Designing a minibinder against a Sphingomonas HIRAN domain

The site on this HIRAN domain-containing protein from Sphingomonas poses a mixed chemical problem. It is largely helical, with aromatic and aliphatic side chains lying among arginines, a lysine and an aspartate. Covering nonpolar surface is generally favorable, but taking water away from a charge is costly unless a partner replaces it, and here both kinds of surface sit side by side.

Target sequence: MGCNDFSLPAVGEVYDNEDGTSRQDELRLLVPGDVLALVREPDNPHDRMAVAIFTARGVRVGYLRRDRAVWVGSKIDRGYPINVIVERVKGAHLQGAKLGLVMRVNMDGEEPELDEQPVRRAAA

Starting design, an 85-residue minibinder: MILFMTLSDMIIFVYANFPEAFDNLMISLFKIKDRFGDRVYIKIDLEKKKYKINLPSELSEKEKKLLEKFFKFAFEQLVKSYKAQ

Co-folded model of the target and the binder:
Amino acid sequence: MGCNDFSLPAVGEVYDNEDGTSRQDELRLLVPGDVLALVREPDNPHDRMAVAIFTARGVRVGYLRRDRAVWVGSKIDRGYPINVIVERVKGAHLQGAKLGLVMRVNMDGEEPELDEQPVRRAAA
Amino acid sequence: MILFMTLSDMIIFVYANFPEAFDNLMISLFKIKDRFGDRVYIKIDLEKKKYKINLPSELSEKEKKLLEKFFKFAFEQLVKSYKAQ
């Protein structure tokens, strides 16, 4: 039921989109559980394996790292049902920090689940 | 020719050439990559057709077997690709 869920960090969150929209501003609107979409960009001039991350508002907020993009992109091409939600926005509680996105992903047709009370280990 | 390749490098190579290979194990491979980063790598001598894998001691026996299986498969395909040039 979600035992195959995994966390997936984004890259490229610090850059603006070509149309001028701010990825950082869009990230400030996201909360855990918000739905995201992964979309292949085969015509991307920098990397034909690129997989972009879009919010429900249609704003690109980043990309997958290439090693994840080749795997996830292959799943997209093969028609797997991929469900993605916001796990957390890194840096949201730090004034002036650049925000990062961590997604929760399922590629087996189930809805991904968030932990209700995540346990953090103290730094040794 | 001596190559040093990380787990990420080999994942990219495998999925560029064999997109369905290891699908069932990729979550486990990426969990290992997230914990250990570039401490998991392979040294490849293409001319001698030999390799040596660096595996952190913290890995479980199951994780070590998974990595050995993955790197061996990827190495064999890389050697075939090198010969075909």
């Amino acid at each position: 039921m979600g035992c195959n869920d995994f966390s997936l960090p984004a890259v490229g969150e610090v850059y603006d989109n070509e149309d001028g929209t701010s990825r950082q501003d869009e990230l400030r609107l996201l909360v855990p559980g918000d739905v995201l979409a992964l979309v292949r960009e085969p015509d991307n001039p920098h990397d034909r394996m690129a997989v972009a991350i879009f919010t429900a508002r249609g704003v690109r907020v980043g990309y997958l790292r290439r090693d994840r993009a080749v795997w996830v992109g292959s799943k997209i091409d093969r028609g797997y049902p991929i469900n993605v939600i916001v796990e957390r926005v890194k840096g949201a509680h730090l004034q002036g920090a650049k925000l990062g996105l961590v997604m929760r992903v399922n590629m087996d047709g189930e809805e991904p689940e968030l932990d209700e009370q995540p346990v953090r280990r103290a730094a040794a | 020719m001596i190559l040093f390749m990380t787990l990420s490098d080999m994942i990219i190579f495998v999925y560029a050439n064999f997109p369905e290979a290891f699908d069932n194990l990729m979550i486990s491979l990426f969990k290992i990559k997230d914990r250990f980063g570039d401490r998991v790598y392979i040294k490849i001598d293409l001319e001698k057709k030999k390799y040596k894998i660096n595996l952190p001691s913290e890995l479980s026996e199951k994780e070590k077997k998974l990595l050995e299986k993955f790197f061996k498969f990827a190495f064999e395909q890389l050697v075939k690709s090198y010969k075909a040039q």

All structures and binding outcomes here come from computation, and none has been measured.

The starting binder meets the target with two helices. From helix 1, S8, I11 and I12 gather around target D67, while Y15 lies against target V70, W71 and S74. Helix 2 runs from P19, E20 and D23, near target R78, through M26, I27 and F30, on target W71, to K33 and D34, which pair with target D67 and R68 respectively. Each candidate is made from the best design so far and compared with it, and all changes are in the binder.

Candidate 1. Y15A greatly improves predicted binding and is carried forward. The helix 1 tyrosine rests on target V70, W71 and S74. Alanine gives up S74 but still reaches V70 and W71 with just a methyl group, and binder D23 gains a hydrogen bond to target W71. A plausible reading is that the large ring keeps the binder from settling around the tryptophan.

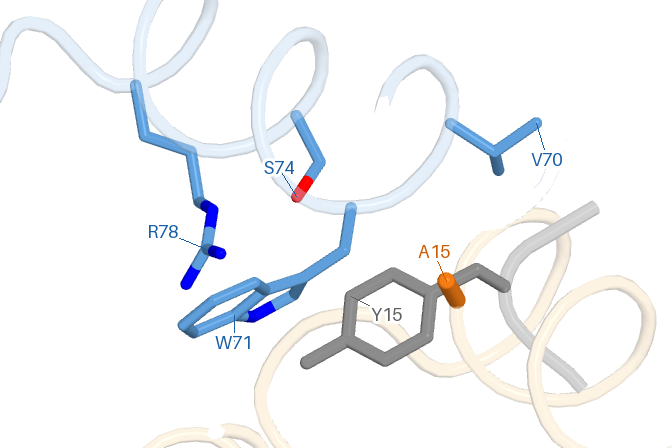
Y15A beside target V70, W71, S74 and R78, with the old side chain in gray, the new one in orange and target residues in blue. Each close-up shows one of several predicted models, with close polar atoms joined by dashes; the text follows the consensus of the predictions, so the two can differ.

Candidate 2. D34Y underperforms in silico and is dropped. The aspartate on helix 2 forms a salt bridge with target R68, whereas tyrosine finds no lasting contact with the target. Aromatic rings can stack against arginine, but this position appears better served by a negative charge.

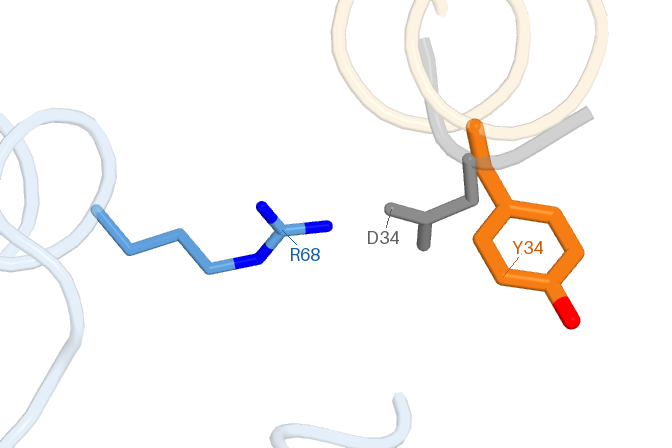
D34Y, shown with target R68.

Candidate 3. M26A + I27L is predicted to boost binding, and both changes are kept. These helix 2 positions retain their partners: A26 sits against target W71, and L27 against target F6 and W71. Nearby, binder F22 comes into contact with W71, while binder E20 leaves target R78. Shortening the methionine may let F22 approach the tryptophan, but neither change is tested alone, so the gain belongs to the pair.

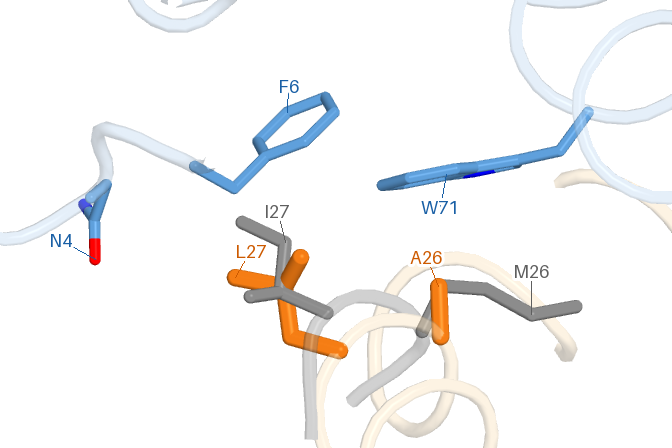
M26A + I27L, shown with target N4, F6 and W71.

Candidate 4. With F30N, the design is far less likely to bind, by the model, so F30 stays. This helix 2 phenylalanine lies across target D67, R68 and W71. The asparagine variant cannot be placed reliably on the target, leaving its contacts unknown. A small polar amide is probably a poor substitute for a broad nonpolar ring here.

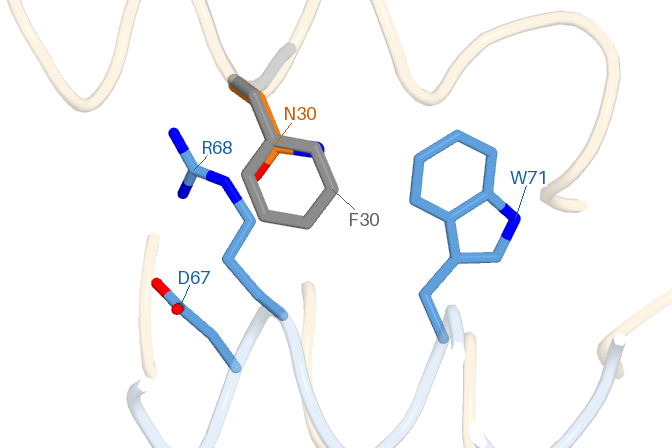
F30N laid onto the earlier design's pose, with target D67, R68 and W71.

Candidate 5. F22L reduces predicted binding and is not kept. Both phenylalanine and leucine touch target W71 from helix 2, so the contacts alone do not explain the difference. The aromatic ring may simply fit the indole better than a branched aliphatic side chain does.

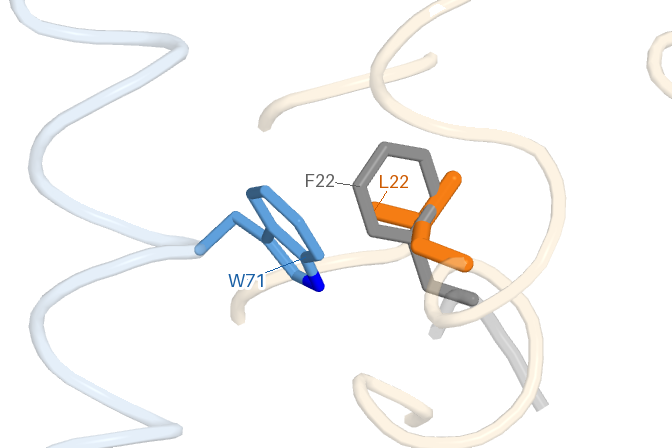
F22L next to target W71.

Candidate 6. S8E + F30H is predicted to diminish binding sharply, and neither change is retained. On helix 1, S8 only grazes target D67, and glutamate brings a negative charge close to that aspartate. On helix 2, H30 keeps the phenylalanine's contacts with target R68 and W71 but loses D67, against which binder K33 also stops packing. Charge repulsion and a smaller, more polar ring could both contribute.

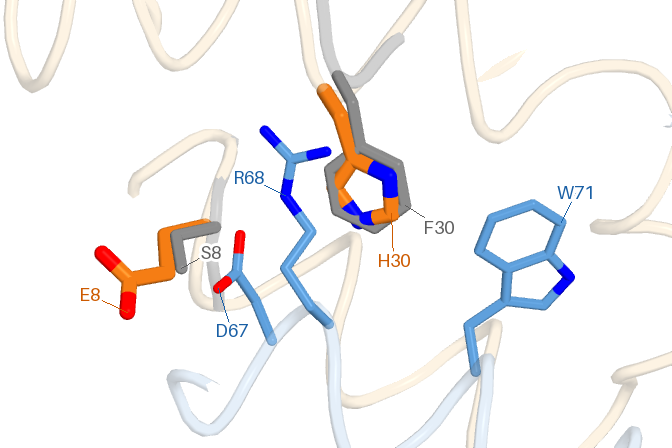
S8E + F30H, shown with target D67, R68 and W71.

Candidate 7. D23Q + F30H underperforms by a wide margin in silico and is discarded. In the best design so far, binder D23 hydrogen-bonds to target W71 and forms salt bridges with target K75 and R78, while binder F30 covers target D67, R68 and W71. The variant has no dependable modelled placement. Glutamine can hydrogen-bond but lacks the charge for salt bridges, a likely cost that cannot be separated from that of the histidine.

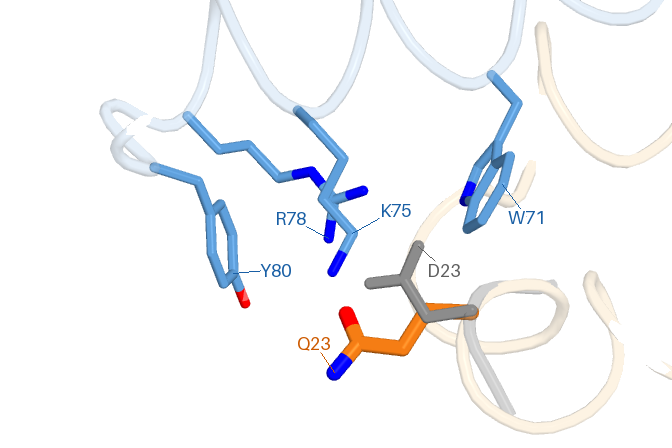
D23Q laid onto the earlier design's pose, with target W71, K75, R78 and Y80.

Candidate 8. For I11L + P19A, predicted binding is greatly reduced, and the pair is dropped. Binder I11 brushes target D67, whereas leucine has no stable contact. Binder P19, early in helix 2, rests on target R78, whereas alanine only skims S74 and R78. Binder K33 also loses its packing against target D67. These losses look modest for so large an effect, so the proline's restraint on the backbone may matter too.

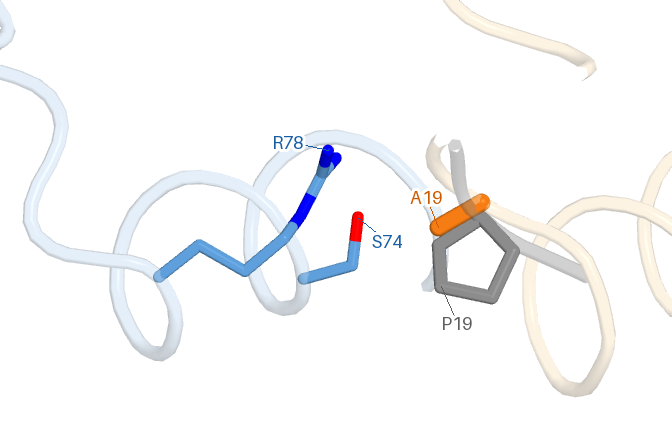
P19A, shown with target S74 and R78.

Candidate 9. A15L makes binding much less likely, by the model, and alanine stays. In the best design so far, A15 touches target W71. Leucine reaches V70 as well, but binder I12 loses its hold on target R66 and D67. Binder E20 regains target R78, and binder D34 ends up near the like charge of target D67. Together with the tyrosine result, this suggests that bulk at position 15 disturbs the seating of the helices even as it adds local contact.

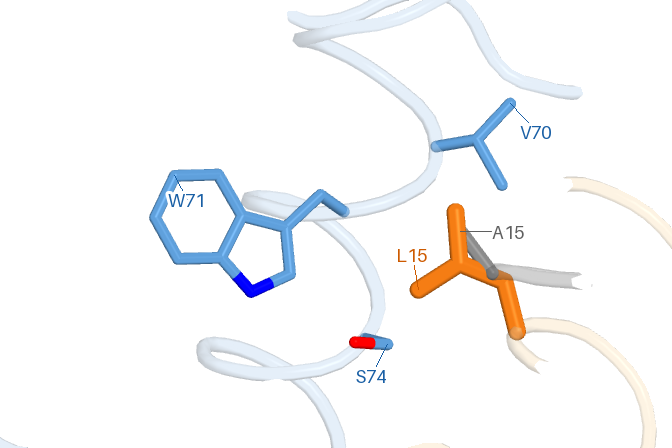
A15L beside target V70, W71 and S74.

Candidate 10. F22W + D34M is predicted to diminish binding severely and is set aside. Before the changes, binder F22 lies against target W71 and binder D34 pairs with target R68; afterward, the model settles on no trustworthy arrangement. Methionine cannot form the salt bridge, and tryptophan may be too large at position 22, but their shares of the loss are unknown.

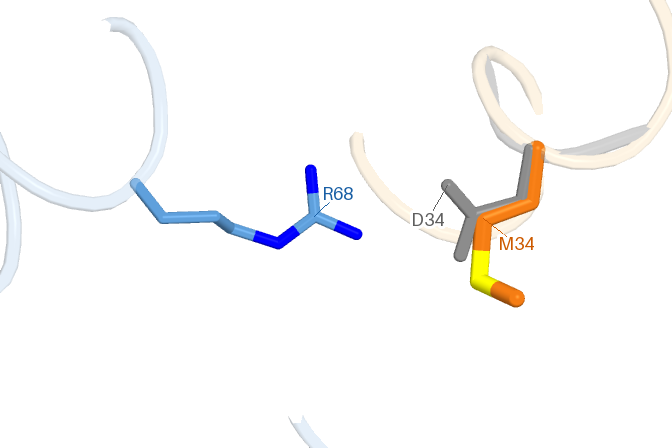
D34M laid onto the earlier design's pose, with target R68.

Candidate 11. P19D strongly reduces predicted binding, so proline remains. Where proline contacts target R78, aspartate touches S74 and R78 and forms salt bridges with K75 and R78. The backbone of binder A15 gains a hydrogen bond to target S74, and binder D34 gains a salt bridge to target R65. However, binder D23 loses its bridge to R78, and D34 sits close to target D67. The new aspartate may compete with D23, or the backbone may need proline. Added contacts do not guarantee a better prediction.

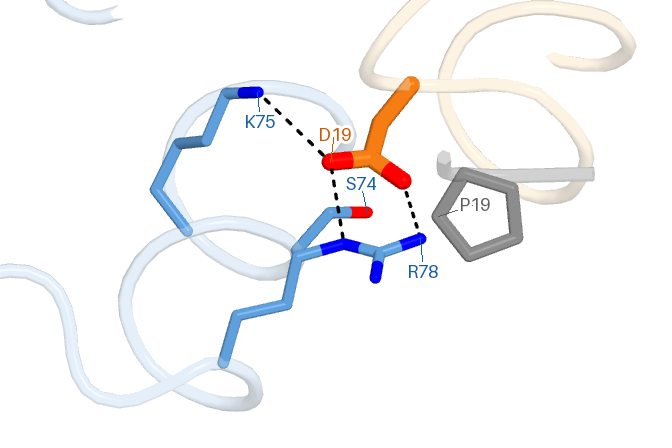
P19D, shown with target S74, K75 and R78.

Candidate 12. P19W underperforms heavily in silico and is not carried forward. A compact residue resting on target R78 becomes the bulkiest one available, and the modelled complex is too uncertain to assign contacts. Crowding is possible, but poor results with small, charged and large replacements point toward something particular to proline, perhaps how it shapes the start of helix 2.

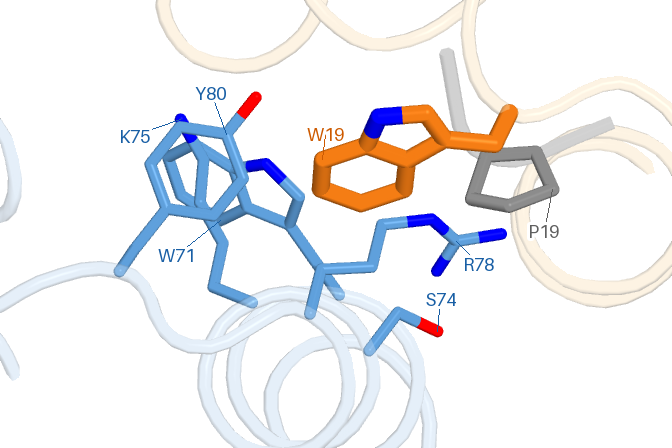
P19W among target W71, S74, K75, R78 and Y80.

Candidate 13. K33I makes the design more likely to bind, by the model, and is carried forward. The helix 2 lysine packs against target D67 and forms a salt bridge with it, but also lies near the positive charge of target R68. Isoleucine only lightly touches target R65, D67 and R68, and binder I12 gains contact with target V70. In this arginine-rich patch, relief from repulsion may be worth more than the lost salt bridge.

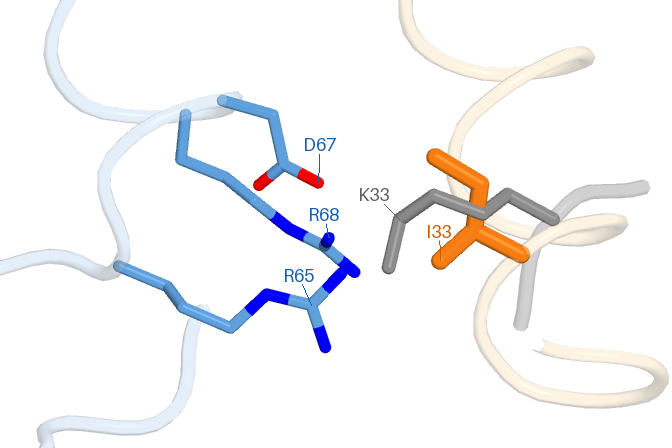
K33I beside target R65, D67 and R68.

Candidate 14. With D23L + I33F, predicted binding is greatly reduced, and both changes are dropped. No reliable bound arrangement emerges. Leucine can supply neither the hydrogen bond from binder D23 to target W71 nor its salt bridges to target K75 and R78. Phenylalanine adds bulk where binder I33 just skims target R65, D67 and R68. Losing the aspartate is a plausible cause, though this pair does not isolate it.

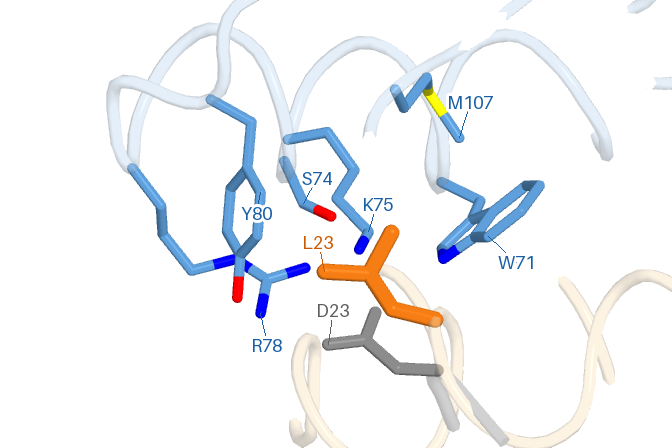
D23L laid onto the earlier design's pose, with target residues including W71, K75 and R78.

Candidate 15. F30N + K50E is predicted to diminish binding and is not kept. In place of the ring's packing on target D67, R68 and W71, N30 hydrogen-bonds to target R68 and the backbone of target S7. Binder L27 exchanges target W71 for N4, binder I12 loses target V70, and binder I11 gains target D67. Position 50, on binder strand 3, has no persistent target contact as either lysine or glutamate.

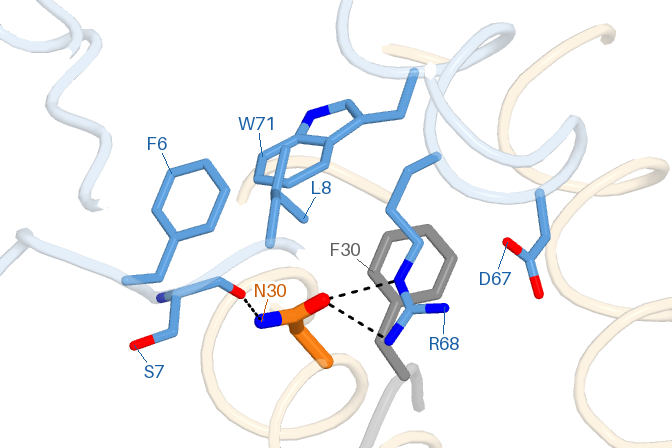
F30N, shown with target F6, S7, L8, D67, R68 and W71.

Candidate 16. F30N alone, now in the design carrying I33, underperforms in silico and is dropped. Asparagine again trades the ring's packing for hydrogen bonds to target R68 and the S7 backbone, and binder L27 again exchanges target W71 for N4. Binder S8 gains a hydrogen bond to target R65, and binder I11 meets target D67. The loss therefore does not require K50E. It is milder than in candidate 4, but the new polar contacts apparently cannot repay the lost cover on W71.

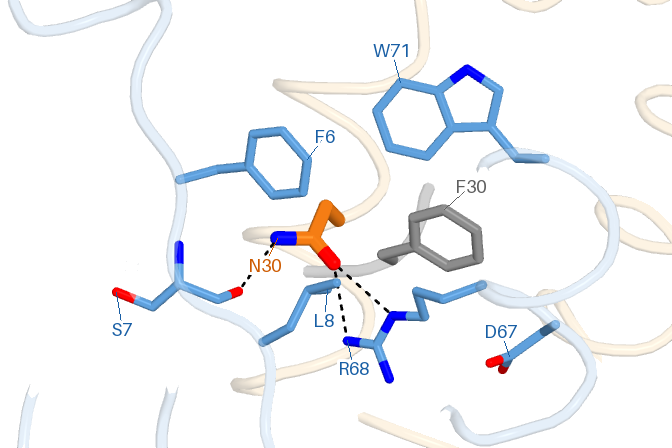
F30N beside target F6, S7, L8, D67, R68 and W71.

Candidate 17. K31R leaves predicted binding essentially unchanged, and the best design so far keeps its lysine. Although position 31 is on helix 2, neither side chain makes sustained contact with the target. A neutral result is consistent with a change that preserves charge outside the contact surface.

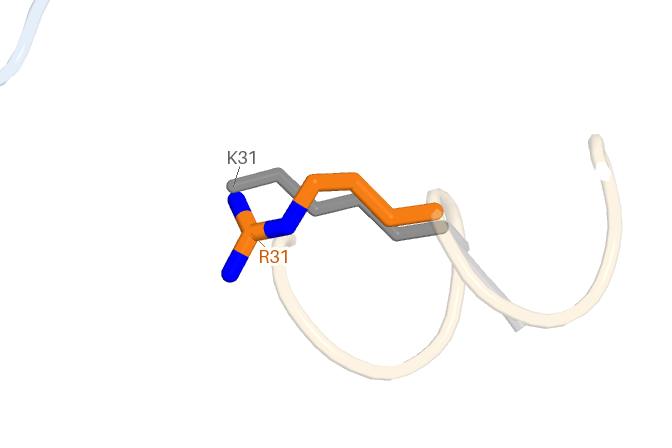
K31R, with no target residue close enough to be drawn.

Candidate 18. F30K makes the design far less likely to bind, by the model, and phenylalanine stays. The ring that spans target D67, R68 and W71 is removed, and the variant cannot be positioned with confidence. Lysine might be repelled by target R68, but what it shares with asparagine and histidine is the lack of a broad hydrophobic face, which seems the more general explanation.

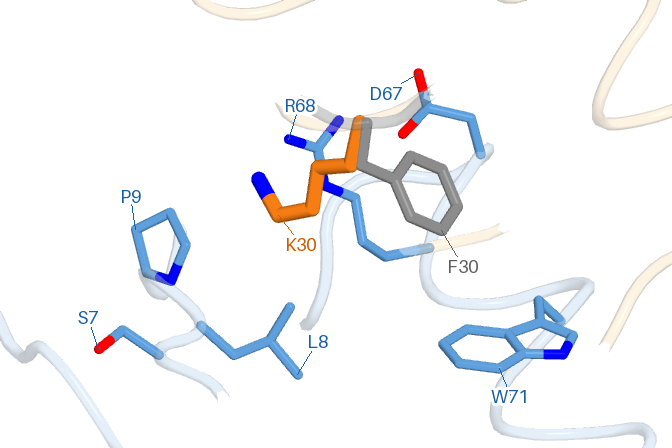
F30K laid onto the earlier design's pose, with target residues including D67, R68 and W71.

The best design overall is candidate 13, which carries Y15A + M26A + I27L + K33I. Its predicted binding is greatly improved over the starting design, and its interface is modelled with confidence.

Final sequence: MILFMTLSDMIIFVAANFPEAFDNLALSLFKIIDRFGDRVYIKIDLEKKKYKINLPSELSEKEKKLLEKFFKFAFEQLVKSYKAQ

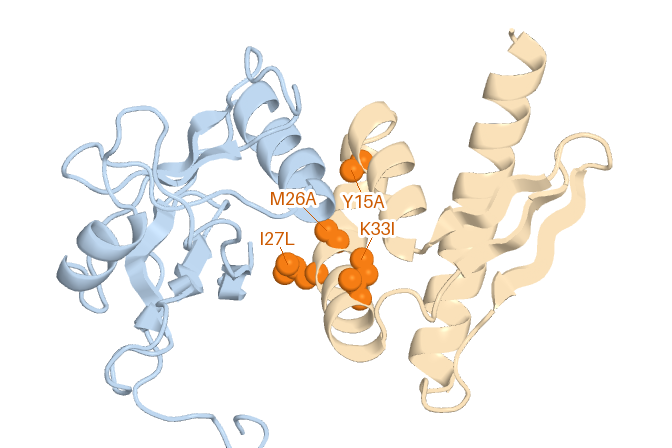
The whole final complex, with the target in pale blue, the binder in pale orange and the side chains that differ from the start as orange spheres.

The predictions favor a binder that fits closely around target W71. Binder A15, F22, A26, L27 and F30 provide that nonpolar surface, with L27 also reaching target F6. Position 15 does best with a small side chain, and positions 22 and 30 with phenylalanine, among the residues tried. Alanine at 26 and leucine at 27 are supported as a pair. On helix 1, I12 adds packing against target R66, D67 and V70, and S8 hydrogen-bonds to D67.

Around this center, the predictions favor aspartates facing the target's basic residues: binder D23 for target K75 and R78, with a hydrogen bond to W71, and binder D34 for target R68. The case for D23 rests on its contacts and on paired changes. They also favor isoleucine over lysine at binder position 33, and proline at 19, even though it makes no steady contact in the final model. They disfavor bulk at 15, polar or charged residues at 30, loss of the charge at 34 and, more tentatively, an acid at 8 beside target D67. New hydrogen bonds or salt bridges appear to be a poor trade when they come at the cost of the packing on W71 or an existing ion pair.